User: The target is a bacterial dTTP/UTP pyrophosphatase: MFILASASPRRRALLRQIGARFVSITPAVDEVKDAERPRDAVICNALMKARKVAEEYPEHAVLGADTAVVLNGQSFGKPKDAAEARYMLAQLEGRQHTVLTGIAWIVDGREYTDAAETIVRFAPMTEAEIAAYVALGEPMGKAGAYAIQGRAAIYIEEMHGSFSNVVGLPLHAVATLARKAGITMEGGDESA
The starting design is a 63-residue minibinder: MSKKEFFKYLIKMAEVDDKFIERHGPYSAEGDKEWAEMQEDLDKVRKSKSKEEAKAFLKKYKQ

Predicted structure:
């Protein structure tokens, strides 16, 4: 049984969905944003979150993750309020952006990291459509102010990469890295 | 409470969350709300110096 070092409802849901056996602990860390080196930033944040929990529970494998939405050298985190959510969507609508998730496994003091990249293309959205979407509340708590698994789906023209990455956790990359680290997630084989 | 004792409550949270996902699906606002509430309750257990919060947590999530 491993520890998910994340407060994200979507990450825990993705892991439950595949039958992974884990507990969740919210790490107390400050995120770092770096639009020039966004891949390095998400890896660093994922590792920082995993380290925080591993210090307390060194006997357990720990998974950390961090997600950034990147467009034109700008990194978009979680909006502070509805106004910031509208601003983010106004930048993303009608354009292609990158979703980057850093992942970190820590087991027996050994650290393993990777990142996943997915390209997402937004349909054009009018100001009224953005305002209506933000009024639903769906943008809050989500990098880039949208949820591809939610009502924003009608505005996603296409994606190239991993759906689970866009939701918040690249399950294939997580499982691949777990295998390299000798971590059994136990989900698929023992969930019956 | 010790880290090992607290881990038993983390396991209980995991078991209950499986039921939230089964009932609501993985992407519902209702399941997310129930999970967030359980996280807050568990945080009180971790920070409490008395056993009252732990007993309340177990009673609330016993089924």
How does it sit?

Model: Every structure and outcome here is computed, not measured in an assay. On the binder's first helix, F7, L10 and I11 cover a largely hydrophobic patch made of target M1, I3, V23, I25, Y57 and H60. Binder D17 and D18, with D32 on the second helix, form salt bridges to target R12 and R16. Binder W35 lies against target A7, S8, P9 and R12, while Y27, in the connecting loop, reaches target Q149.

User: What does F6K/I11L do?

Model: It is predicted to weaken binding greatly. In the first helix, F6 grazes target Y57 and I11 rests on target M1. The variant cannot be placed reliably, so its contacts are unknown. Added charge or altered shape beside the hydrophobic patch could be responsible, but neither swap is tested alone.

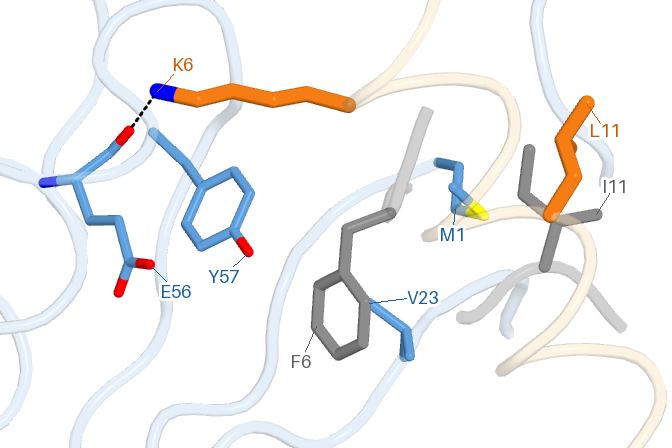
I11L and F6K near target M1, V23, E56 and Y57, with old side chains gray, new ones orange and target residues blue. Throughout, dashed lines are the polar contacts of just the one model drawn; the text follows the consensus of the predictions, so the two can differ.

User: And Y27R/W35L?

Model: The calculation strongly disfavors it and finds no dependable binding mode. Y27 contacts target L14, Q17 and Q149, and W35 spans the surface around target P9. Leucine offers less area than tryptophan, and arginine brings positive charge toward a basic region, so either could contribute.

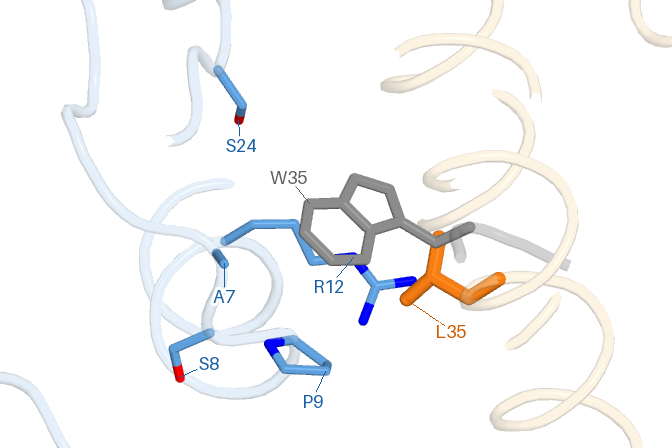
W35L, overlaid on the earlier design's pose, with target A7, S8, P9, R12 and S24.

User: What about R46E, in the second helix?

Model: Predicted binding is sharply reduced, and the binder's position becomes uncertain. R46 only brushes target I25, so its contacts don't explain a loss this large. The starting design remains the current lead.

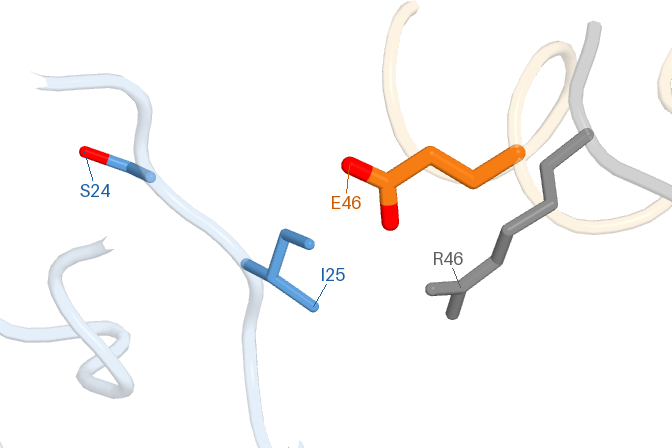
R46E, overlaid on the earlier design's pose, with target S24 and I25.

User: How does F7M/D32S fare?

Model: It is predicted to be very damaging. M7 keeps target Y57 and H60 but loses the contacts F7 makes with target I3 and V23. S32 gives up both target P9 and the salt bridge to target R12, and the binder shifts. A broad ring probably fills the patch better than a flexible chain, though the lost charge may matter too.

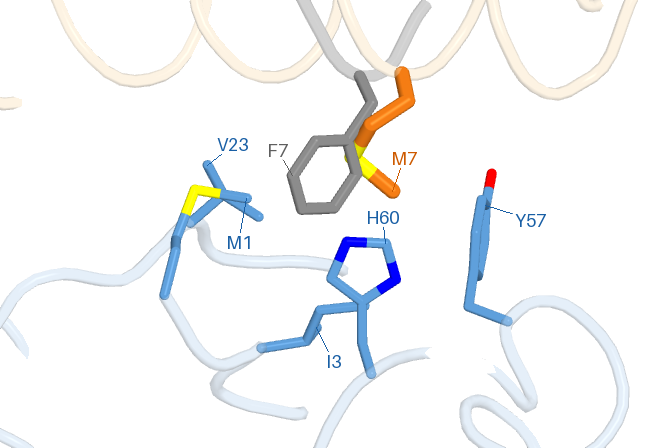
F7M with target M1, I3, V23, Y57 and H60.

User: And D32M/W35Y?

Model: Predicted binding drops steeply, and no trustworthy arrangement emerges. Methionine cannot replace the salt bridge from D32 to target R12, and tyrosine is smaller than the tryptophan lying over target P9. Their separate effects are unknown.

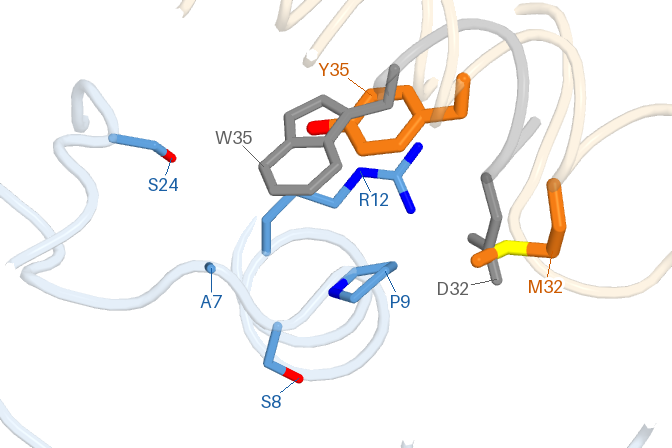
W35Y and D32M, overlaid on the earlier design's pose, with target A7, S8, P9, R12 and S24.

User: What happens with D17E/Q39M?

Model: This pair is predicted to strengthen binding and becomes the current lead. D17 pairs with target R12 and R16, whereas the longer E17 keeps only R12. In the second helix, Q39 skims target A7, S24 and T26, while M39 settles against A7.

The binder shifts, so that D18 and the A14 backbone also engage target R12 and F7 reaches target M1, although I21 and Y27 lose some contacts. Better coordination of the arginine or the new nonpolar contact could account for the gain.

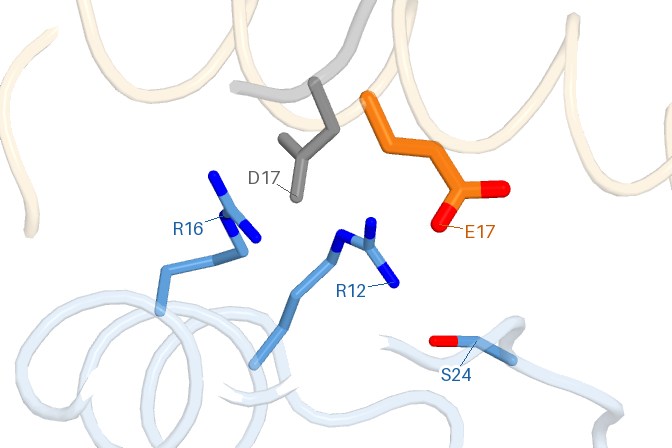
D17E with target R12, R16 and S24.

User: What about L10V, in the first helix?

Model: It is predicted to weaken binding severely. V10 still touches target V23 and I25, as L10 does. Elsewhere, binder R46 trades a salt bridge with target E56 for hydrogen bonds, F7 loses target M1, and E17 loses its salt bridge to target R12. Valine is shorter and less suited to helices, which may unsettle the whole helix's fit.

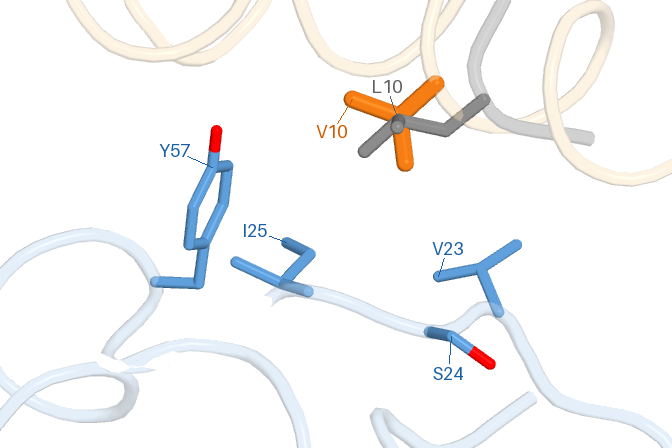
L10V with target V23, S24, I25 and Y57.

User: And P26T, in the loop?

Model: Predicted binding is improved, and this variant becomes the current lead. P26 hardly reaches target R10. Binder T26 nestles against target P9 and R10, with a backbone hydrogen bond to R10 and another hydrogen bond to target Q149. Neighboring Y27 gives up its R10 contact and Q149 hydrogen bond but gains target K142 and G150. Threonine supplies a hydroxyl and a more flexible backbone, which plausibly suit this polar site.

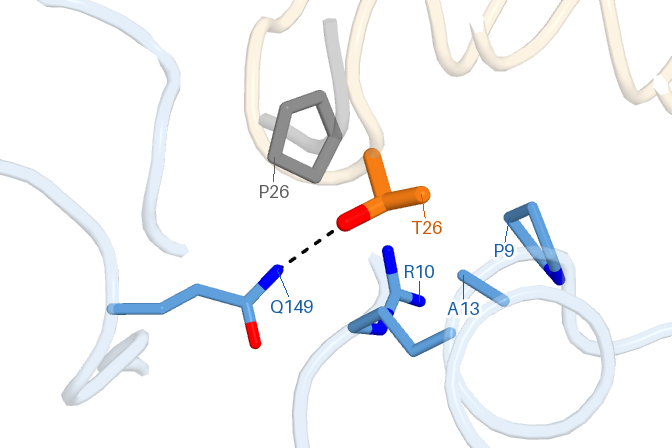
P26T with target P9, R10, A13 and Q149.

User: What does D43V do?

Model: Predicted binding is essentially unchanged. Valine makes fuller contact with target T26 than this second-helix aspartate does, apparently to little effect. The current lead keeps D43.

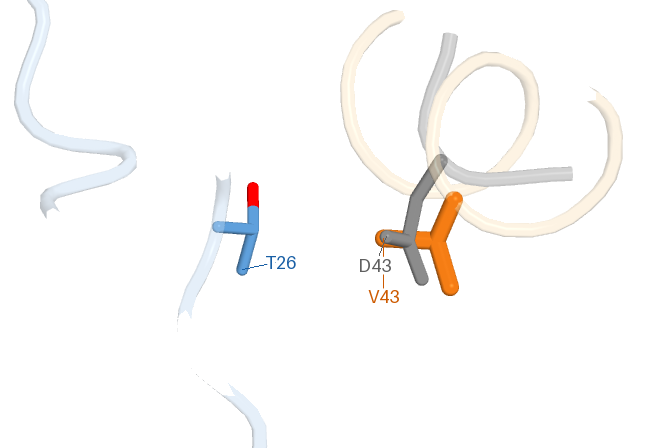
D43V with target T26.

User: And R46D?

Model: It is predicted to be tolerated, with no clear gain, so it is not kept. In the current lead, R46 leans on target I25 and forms a salt bridge with target E56. D46 puts a like charge near E56 but hydrogen-bonds to target Y57. New contacts from binder L10, A14 and E17 may compensate.

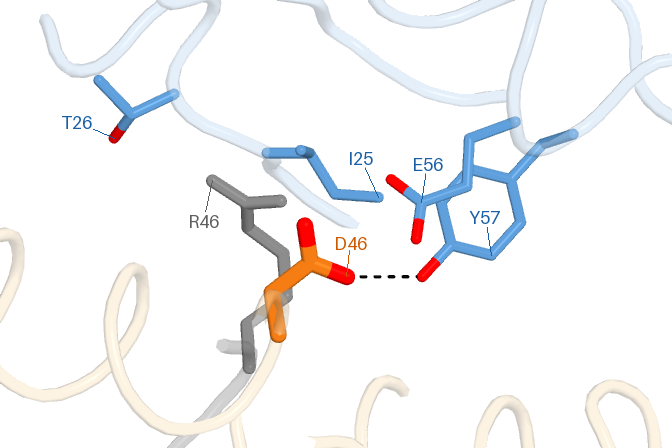
R46D with target I25, T26, E56 and Y57.

User: How about R46K?

Model: The calculation disfavors it. K46 keeps target I25 and hydrogen-bonds to the backbone of target S24, but loses the E56 salt bridge. Since aspartate also loses that bridge without a penalty, the contacts leave this result unexplained. R46 stays.

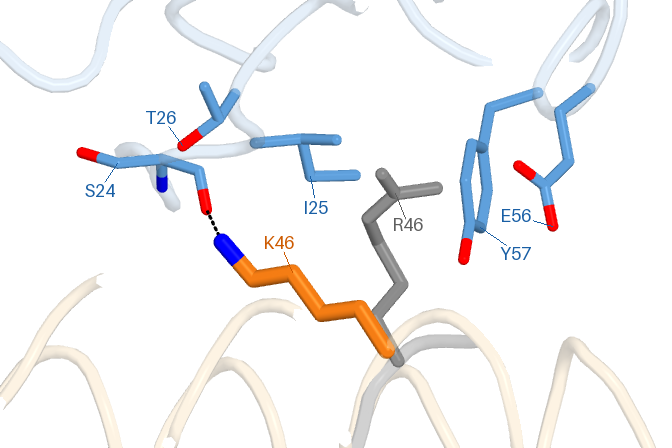
R46K with target S24, I25, T26, E56 and Y57.

User: What comes of A14S/L42K?

Model: It is predicted to be advantageous and takes over as the current lead. In the first helix, S14 retains alanine's backbone hydrogen bond to target R12 and adds a second through its hydroxyl. In the second helix, L42 has no lasting target contact, whereas K42 hydrogen-bonds to the backbone of target S24. Either new bond, or both, could provide the benefit.

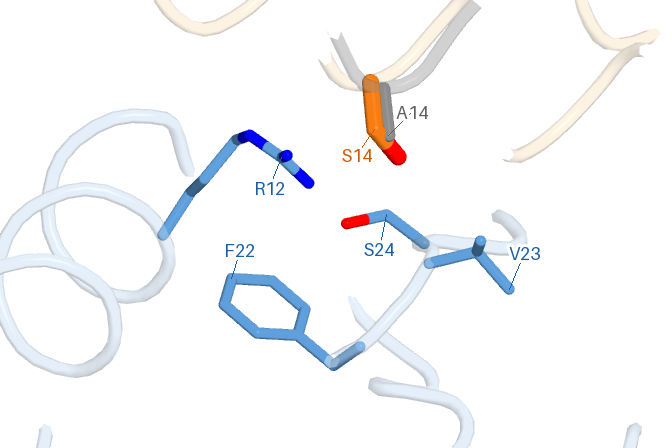
A14S with target R12, F22, V23 and S24.

User: And F6Y/D43S?

Model: Predicted binding stays about level. Y6 only grazes target Y57 and S43 only grazes target T26, like the residues they replace. Both positions seem peripheral, and neither swap is carried forward.

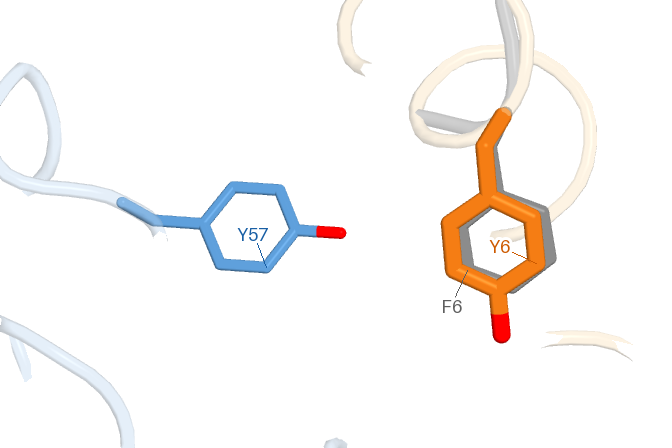
F6Y with target Y57.

User: What does E34K do?

Model: The calculation is indifferent to it. Neither side chain at this second-helix position holds a contact with the target, which probably explains why reversing the charge matters so little. E34 stays.

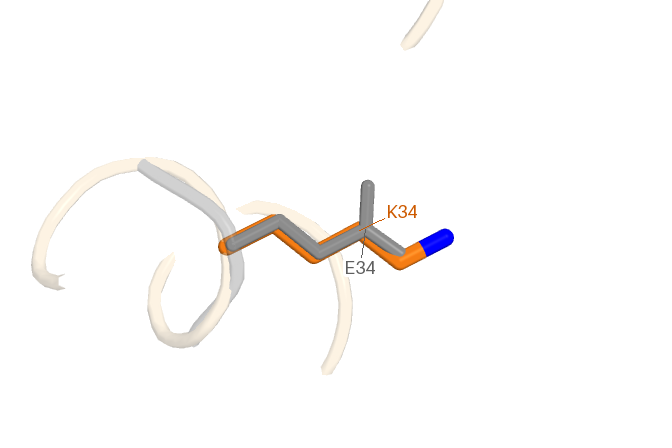
E34K, with no target residue close enough to be drawn.

User: And R46E, this time on the current lead?

Model: It is predicted to be tolerated, though no better, so R46 remains. E46 loses the salt bridge to target E56, keeps target I25 and hydrogen-bonds to the backbone of target T26. The same swap is predicted to be very damaging in the starting design, so the interface built since may be better able to absorb it.

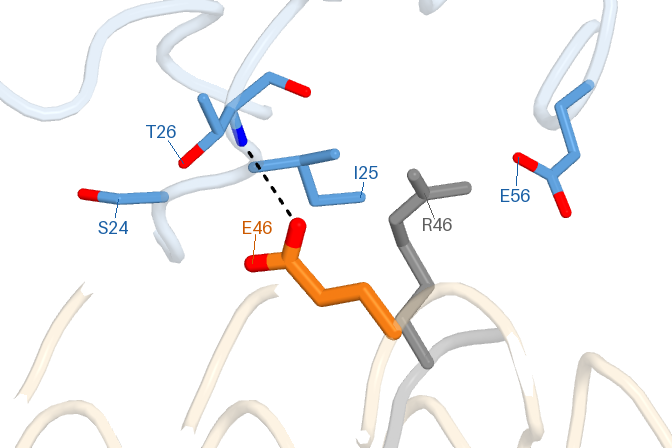
R46E with target S24, I25, T26 and E56.

User: Which design is best overall?

Model: The one carrying A14S/D17E/P26T/Q39M/L42K: MSKKEFFKYLIKMSEVEDKFIERHGTYSAEGDKEWAEMMEDKDKVRKSKSKEEAKAFLKKYKQ
Its predicted binding is greatly improved over the start, and its interface is modelled with confidence.

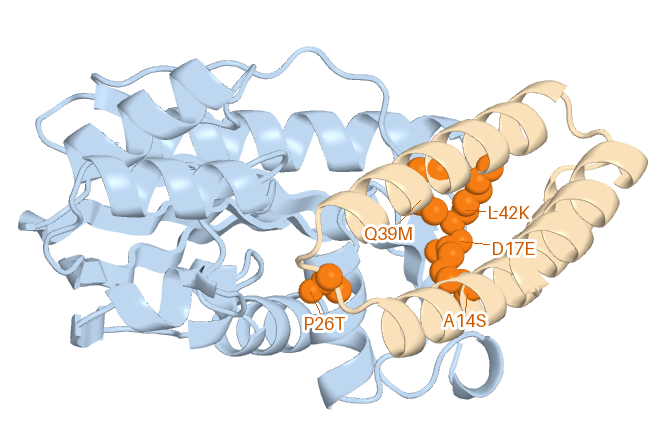
The final complex, with the target pale blue, the binder pale orange and side chains that differ from the start as orange spheres.

User: What does this target want from a binder?

Model: The predictions favor substantial hydrophobic side chains over the patch around target V23, supplied by binder F7, L10 and I11. The clearest evidence is for leucine over valine at position 10. On the basic stretch, they favor acids and hydrogen-bond partners: binder S14, E17 and D18 surround target R12, D32 now pairs with target R10 and K142, and T26 anchors the loop at target P9 and R10. Binder Y27 and W35 provide broad aromatic surfaces, M39 covers target A7, and K42 bonds to the target's backbone.

The calculations argue against shrinking L10 and suggest caution in replacing F7, I11, Y27, D32 or W35, although those five change only in paired swaps. Binder positions 34 and 43 accept the alternatives tried. Position 46 depends on context: acids are tolerated in the later designs and lysine is disfavored, so the predictions support keeping arginine.